A methionine on a short strand sits at the heart of the binding site on the target, a DUF4065 domain-containing protein from Sphingomonadales. The strand offers backbone hydrogen bonds, the neighbouring helices present a leucine-rich patch, and lysines and arginines border both.

Target sequence: MASAPPYDPRTIANELFHLANEYGLLITHLTIQKAVYFLHEKYLHNHDVPLCLGHFEAWQHGPVHPQLWESFKKYGSEPVTAPAEGFDILTGEAKELPRVSSQEDRRFLTAKGLGLIELPAHRLVGLSHARGGPWDAVTRIGGKRHYGARIPNELIVQKRNGRLMPVRDSRTSDEVMYEQPPTRD

Starting minibinder, 67 residues: MSRAERIRRRIRALLRLGAEDVAAAVFFLRFYGDDLSDETVDELYEEALRRARSGDDSDDEIPVRIR

In silico complex, binder last:
Amino acid sequence: MASAPPYDPRTIANELFHLANEYGLLITHLTIQKAVYFLHEKYLHNHDVPLCLGHFEAWQHGPVHPQLWESFKKYGSEPVTAPAEGFDILTGEAKELPRVSSQEDRRFLTAKGLGLIELPAHRLVGLSHARGGPWDAVTRIGGKRHYGARIPNELIVQKRNGRLMPVRDSRTSDEVMYEQPPTRD
Amino acid sequence: MSRAERIRRRIRALLRLGAEDVAAAVFFLRFYGDDLSDETVDELYEEALRRARSGDDSDDEIPVRIR
């Protein structure tokens, strides 16, 4: 069992997968990426402790955790059908990742996670692009967008205030279905 | 009435309008409401309500301020 943060990001993704199943919801890789990011952001804002190990990067469609991307990319745009697994280096076998055992953190993941996984992924993408937020800050260089930069936890904390929340949801014919790694030039 | 209850009532009021235009405001109130300043909560609610009733589709944005 995983009893305290920072957690393996795959452990957090698996908690969202199980939550989606409990509520009869299908969950995609894109939703997992955005939901894990927003939970990590809120945990930093509330506790000054990262929820997840590792780092997020600013990709074209919002923050992405590269370790999560490696685990879930096989699904493309299709629903995720199983939790991510670890790897036992000594035996070469897949192994089950631990569940979160902290009651406080389980309540956080349930209470805040449900609202995230119920939203269409493109809405989460749009919300992650908010002007004045961390993604906006690392992607804007010289008036142009550049992708692939790390989003440091320090920046997520620094950008707690002053984000510009779009009041209106927008829908477009060009819905985002999956992430692709940026070209690193 | 508690602050949390006031926020929940505002979320319910927005959801009764049935307008998908308010989904961003509902998300912010649900996800961040316990952190948001009273001013931000008021601004989000009033602007979302105004847009839902008038059909205004401008791209106005509201600064997020934390308590």
């Amino acid at each position: 069992m995983a009893s305290a943060p920072p957690y393996d990001p795959r452990t957090i993704a698996n908690e969202l997968f199980h939550l989606a199943n409990e509520y009869g919801l299908l969950i995609t890789h894109l939703t997992i990426q955005k939901a894990v990011y927003f939970l990590h952001e809120k945990y930093l804002h509330n506790h000054d402790v990262p929820l997840c190990l590792g780092h997020f990067e600013a990709w074209q469609h919002g923050p992405v955790h590269p370790q999560l991307w490696e685990s879930f990319k096989k699904y493309g745009s299709e629903p995720v059908t199983a939790p991510a697994e670890g790897f036992d280096i000594l035996t070469g076998e897949a192994k089950e990742l631990p569940r979160v055992s902290s009651q406080e953190d389980r309540r956080f993941l349930t209470a805040k996670g449900l609202g995230l996984i119920e939203l269409p992924a493109h809405r989460l993408v749009g919300l992650s692009h908010a002007r004045g937020g961390p993604w906006d800050a690392v992607t804007r260089i010289g008036g142009k967008r550049h992708y692939g930069a790390r989003i440091p936890n320090e920046l997520i904390v620094q950008k707690r205030n002053g984000r510009l929340m779009p009041v209106r949801d927008s829908r477009t014919s060009d819905e985002v279905m999956y992430e692709q790694p940026p070209t690193r030039d | 009435m508690s602050r949390a209850e006031r926020i929940r009532r505002r979320i319910r009021a927005l959801l009764r309008l049935g307008a998908e235009d308010v989904a961003a405001a509902v998300f912010f109130l649900r996800f961040y409401g316990d952190d948001l300043s009273d001013e931000t909560v008021d601004e989000l609610y009033e602007e979302a309500l105004r847009r839902a009733r008038s059909g205004d589709d401008s791209d106005d944005e509201i600064p997020v301020r934390i308590r």

All structures described here are modelled, and every effect on binding comes from a computed assessment of the interface rather than from an experiment.

In the starting design, the binder's second helix lays F27, F28 and F31 on the hydrophobic patch, while its acidic residues meet the basic border. Its third helix rests against target M165 and V167, and a strand near its C-terminus pairs with the target strand. Each mutant is made from and compared with the reference, the best design so far, which is initially the starting design.

The first mutant combines A23→I, F27→W and D56→N. Binder F27 lies against target L116, L119 and L127, whereas A23 and D56 only graze target R123 and R168, respectively. Predicted affinity is lower. The isoleucine gains packing against target R123 and the tryptophan keeps the same leucines, but binder F28 loses target L127. The larger ring may displace its neighbour, although the replacements cannot be judged separately.

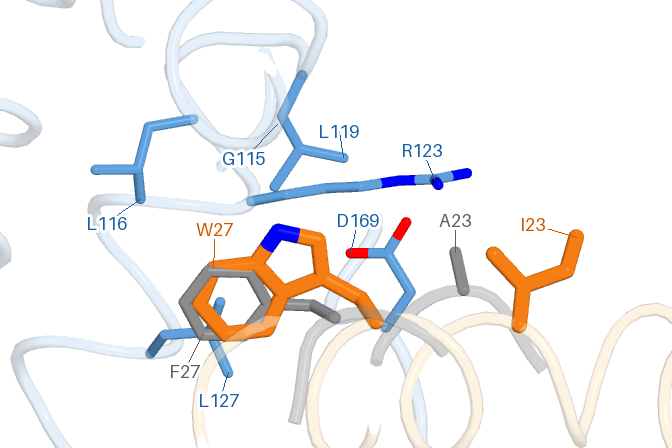
F27→W and A23→I near target L116, L119, R123 and L127, with old side chains in gray, new ones in orange and target residues in blue. Dashes in these pictures mark polar contacts in a single prediction; the description keeps to bonds found in a majority of the models.

L44→I alters a leucine in the binder's third helix that rests on target M165. This mutant has lower predicted affinity. Isoleucine still reaches the methionine, so the contacts do not explain the loss; branching close to the backbone may suit the helix less well.

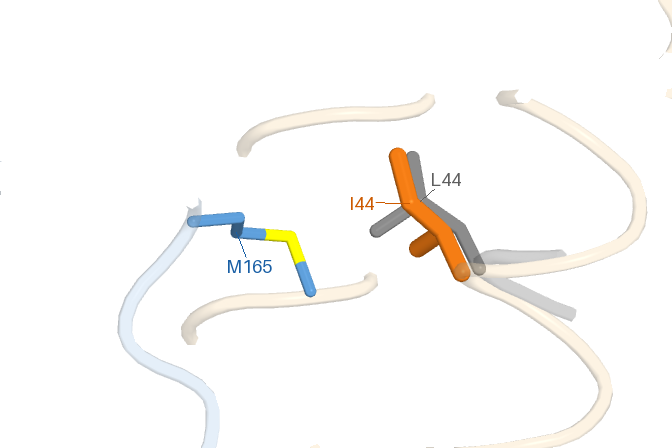
L44→I beside target M165.

R30→D reverses a charge in the second helix, where binder R30 hydrogen-bonds to target K112 through its backbone. Predicted affinity is essentially unchanged, and the replacement is not kept. Aspartate makes the same bond, as expected of an interaction that does not use the side chain.

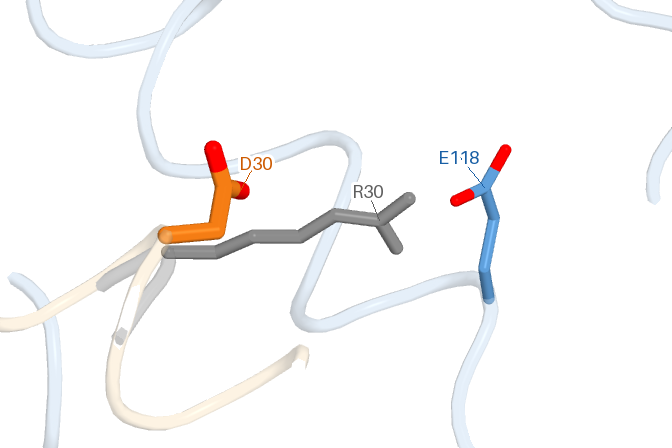
R30→D near target E118.

F31→R replaces a binder ring that nestles among target F38, L39, K42, K112 and L116, with its backbone hydrogen-bonded to both lysines. Predicted affinity is far lower. The complex can no longer be modelled reliably, so new contacts are unknown. A positive charge is probably ill suited to a hydrophobic pocket flanked by lysines.

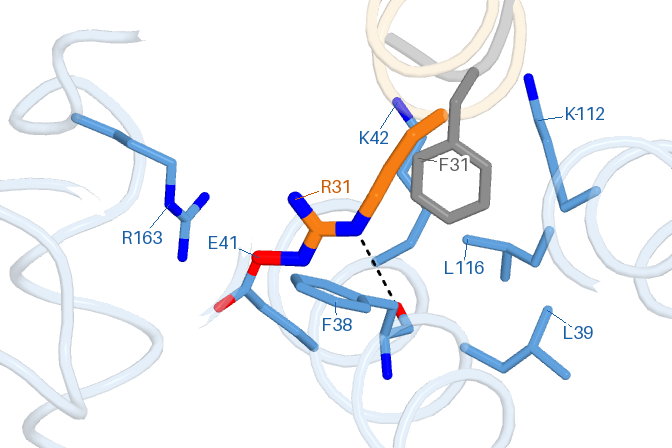
F31→R among target F38, L39, K42, K112 and L116.

R30→K preserves the charge of the binder residue whose backbone bonds to target K112. There is no appreciable change in predicted affinity, and the reference stands. The bond persists, and binder R51 gains contact with target R168. Since lysine and aspartate are both tolerated, charge seems to matter little at this position.

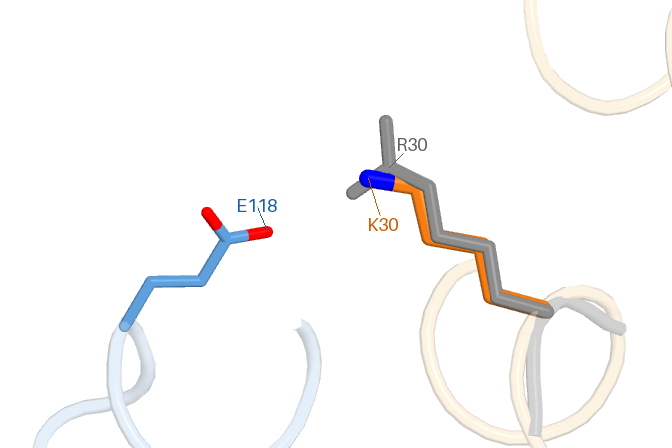
R30→K near target E118.

D56→W puts a large aromatic group in a binder loop, where the aspartate only brushes target R168. The result is lower predicted affinity. Tryptophan engages that arginine no more closely, so it probably leaves hydrophobic surface exposed while removing a negative charge near a basic part of the target.

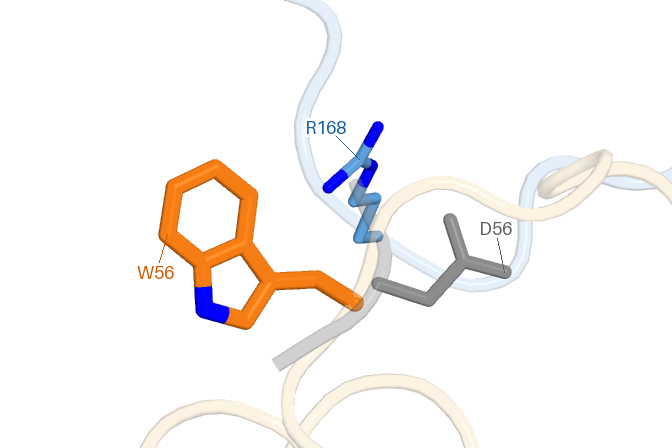
D56→W beside target R168.

D21→G, R30→A and R65→E are made together. Binder D21 forms a salt bridge with target R168, R30 has its backbone bond to target K112, and R65 makes glancing contact with target N161. Predicted affinity is much lower, and no dependable binding arrangement emerges. Glycine would remove the salt bridge and could loosen the helix, but this mutant does not isolate its effect.

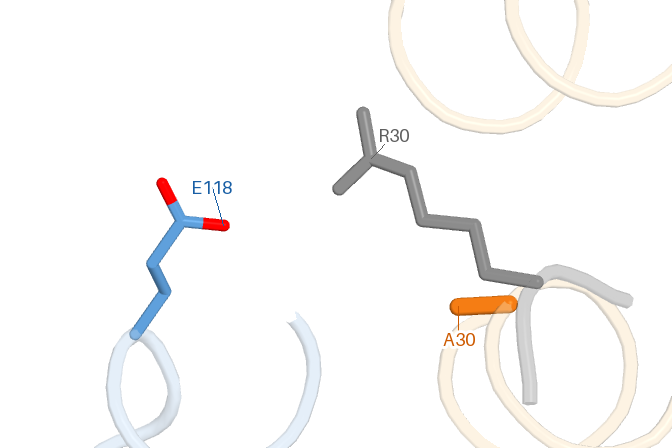
R30→A, one of the combined replacements, near target E118.

Another mutant carries E20→W, F27→L and R65→S. In the reference, binder E20 pairs with target R123, F27 covers the target's leucine patch, and R65 skims target N161. Here predicted affinity is far lower. The binder's placement is too uncertain to assign contacts. Loss of the ion pair and thinner coverage of the patch are both plausible causes.

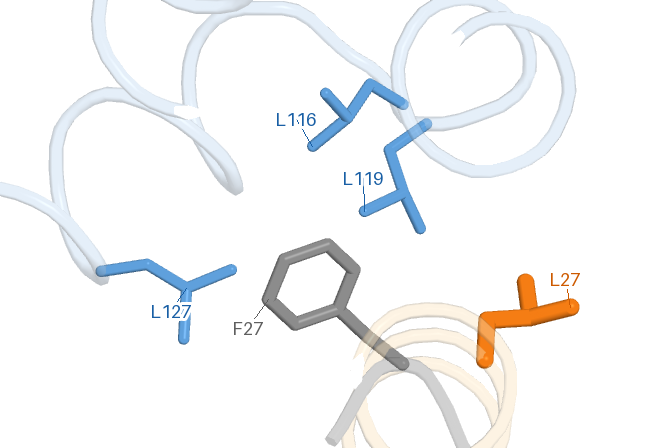
F27→L against target L116, L119 and L127.

V64→L lengthens a side chain on the binder strand, where valine shares backbone hydrogen bonds with target G162 and R163 and leans on the latter. Predicted affinity stays about the same, so valine is retained. Leucine preserves the pairing and also reaches target M165, which suggests that the backbone matters more here than the extra packing.

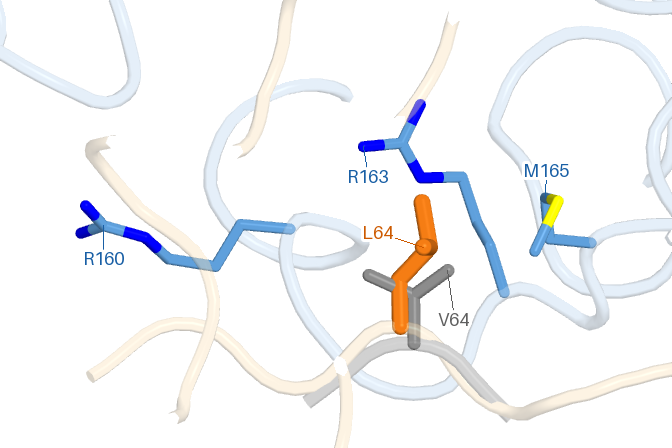
V64→L with target R160, R163 and M165.

I66→F changes a residue in the binder's tail that lies along target R160 and N161 and bonds to the asparagine through its backbone. Predicted affinity is higher, and this mutant becomes the reference. Phenylalanine keeps those interactions and extends to target H45. The longer, flat side chain probably helps by spanning the gap between the target's loop and its helix.

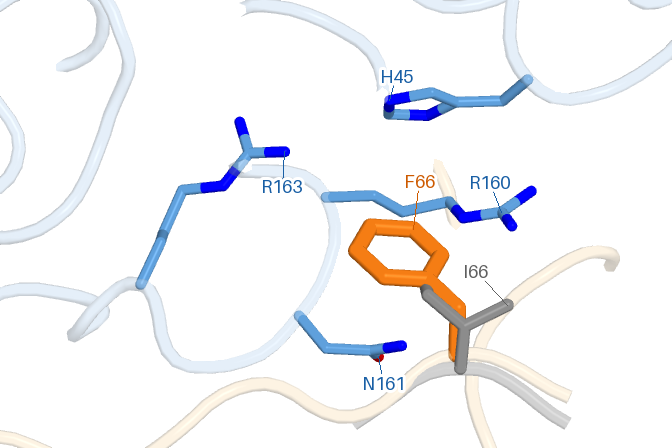
I66→F with target H45, R160, N161 and R163.

F27→Y adds a hydroxyl to the binder ring that sits on target L116, L119 and L127. Relative to the new reference, predicted affinity is far lower. Tyrosine contacts target L119 and R123, giving up the other leucines. Binder A25 gains contact with target V167, but binder R30, F31 and Y32 all lose interactions. The hydroxyl is probably costly to bury, pushing the ring off the patch and disturbing the helix.

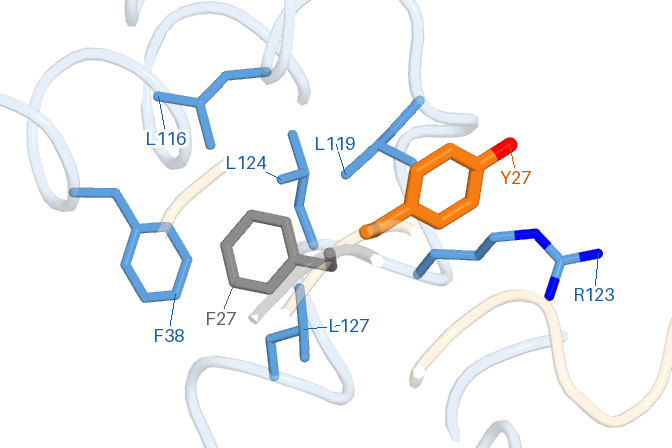
F27→Y among target F38, L116, L119, R123 and L127.

L44→F enlarges the third-helix residue of the binder that touches target M165. Much lower predicted affinity follows. The ring meets target V167 instead, binder R51 loses that valine, and binder F31 loses target L39. Taken with the isoleucine result, this suggests that the position needs the shape of leucine as well as its hydrophobicity.

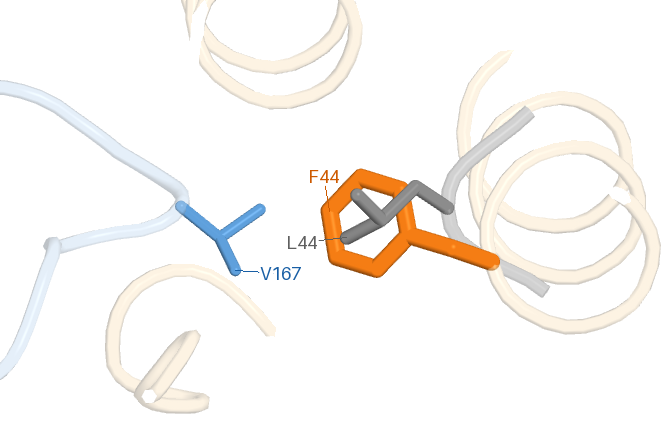
L44→F near target V167, with the old binder superimposed on the new pose.

D35→N neutralizes a binder aspartate that forms a salt bridge with target K42. Predicted affinity is far lower. Asparagine finds no lasting partner and the binder shifts, gaining contacts with target L114, E118 and P120 while its F27 leaves target L127 and its F31 leaves target L39. Because the two side chains are nearly the same size, the charge is probably what holds this end of the helix in place.

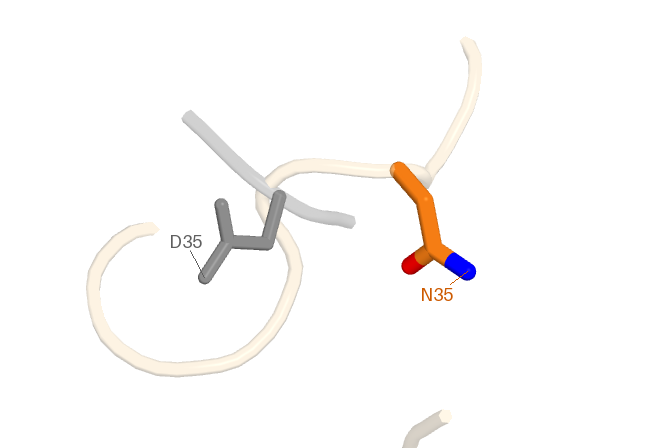
D35→N with the old binder superimposed on the new pose and no target residue close enough to draw.

E20→N, I62→L and F66→L are introduced jointly. In the current reference, binder E20 pairs with target R171, I62 bonds to the backbone of target M165 and touches V167, and F66 contacts target H45, R160 and N161. The combination gives much lower predicted affinity. Binder L62 keeps the strand contacts, but N20 only grazes target D169, L66 no longer reaches target H45, and F31 loses target L39. Removing the tail's ring may contribute, though its share is unresolved.

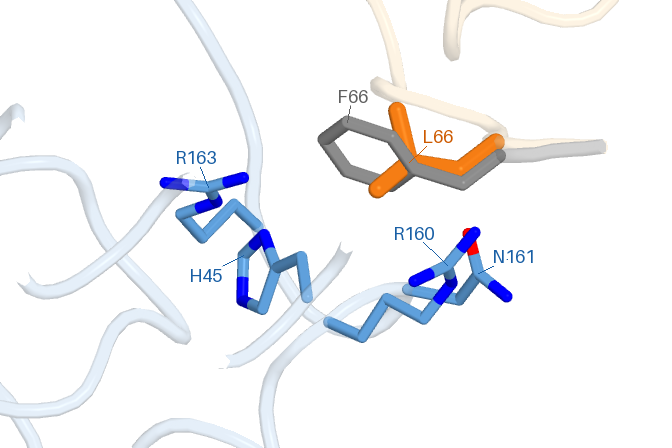
F66→L with target H45, R160, N161 and R163.

E20→N alone removes the binder charge that pairs with target R171. Predicted affinity is about level with that of the reference, which is retained. Asparagine has no persistent target contact, so this salt bridge appears dispensable. The preceding loss therefore more likely involves I62→L, F66→L or both.

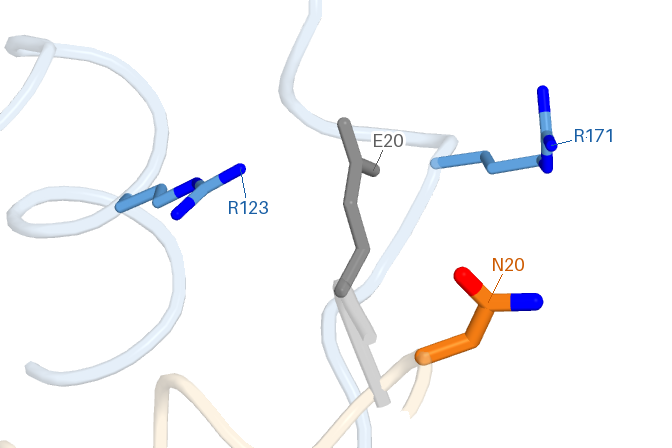
E20→N near target R123 and R171.

A24→N, F28→Y and D35→E all fall in the binder's second helix. The backbone of A24 bonds to target D169, F28 rests on target L127 and M165, and D35 pairs with target K42. Predicted affinity is higher, and all three replacements pass into the reference. Binder N24 hydrogen-bonds to target R123 and the backbone of P166 while fitting against L127 and M165. Binder Y28 adds contact with target R163. The longer binder E35 keeps target K42, bridges to R160 and hydrogen-bonds to H45. Elsewhere, binder D59 and D60 engage target R168 and V167, respectively, although binder V64 loses its bond to target G162. The wider polar network probably underlies the gain, but no single replacement can be credited.

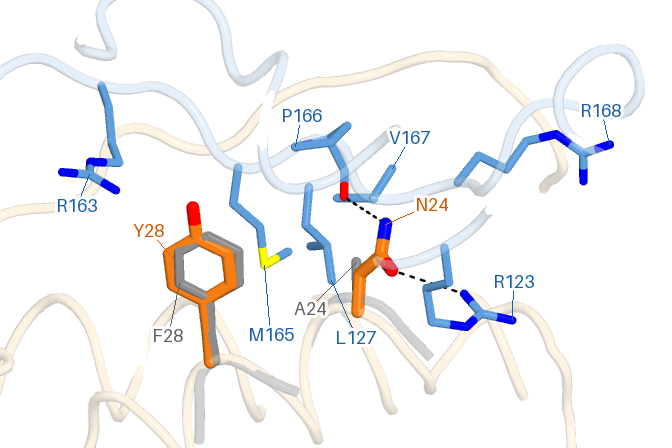
A24→N and F28→Y with target R123, L127, R163, M165 and P166.

N24→H, D34→P and F66→Y form the next mutant. Binder N24 bonds to target R123 and P166, D34 pairs with target K42, and F66 lies against target H45, R160 and N161. Predicted affinity is far lower. Histidine spreads along target P166 to D169 but gives up M165 and the hydrogen bond to R123. Proline forfeits the salt bridge, tyrosine trades packing on target H45 for a hydrogen bond, and binder F31 loses target L39. Distortion of the helix by proline is a plausible cause, though the other replacements may share in the loss.

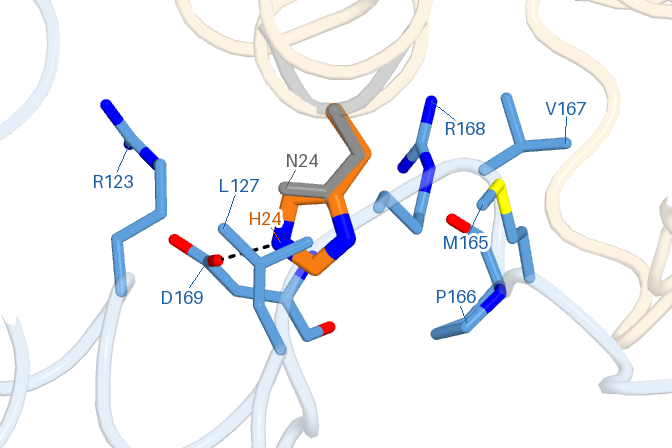
N24→H among target R123, L127, M165, P166 and D169.

The best design overall carries A24→N, F28→Y, D35→E and I66→F. Its predicted affinity is far higher than that of the starting design, and its interface is modelled with confidence.

Final sequence: MSRAERIRRRIRALLRLGAEDVANAVFYLRFYGDELSDETVDELYEEALRRARSGDDSDDEIPVRFR

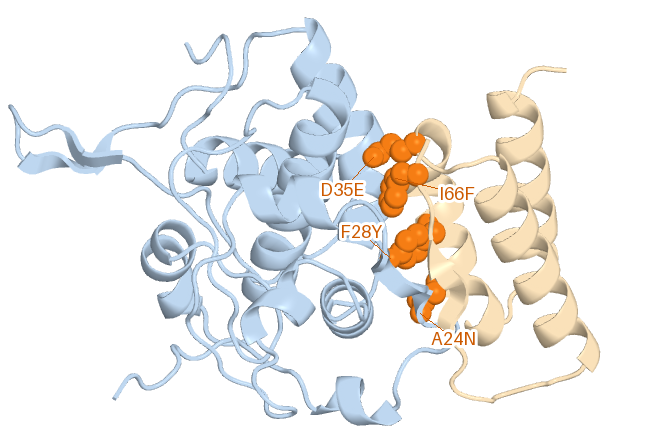
The whole final complex, with the target in pale blue, the binder in pale orange and side chains that differ from the start as orange spheres.

The predictions favor a binder helix with phenylalanine at positions 27 and 31, together covering target F38, L39, L116, L119 and L127, supported by leucine at binder position 44 against target M165. Binder position 35 calls for an acid facing target K42, and glutamate there is favored as a set with asparagine at 24 and tyrosine at 28. The best design also pairs the backbone of its I62 and V64 with the target strand and reaches target H45 with phenylalanine at 66. Binder positions 20 and 30 tolerate the polar substitutions tried singly, and 64 accepts leucine. The predictions disfavor polar or charged groups in place of binder F27 and F31, a change of shape at 44, a neutral amide at 35 and a bulky aromatic at 56. Glycine and proline in the binding helix also warrant caution, although each appears only alongside other replacements.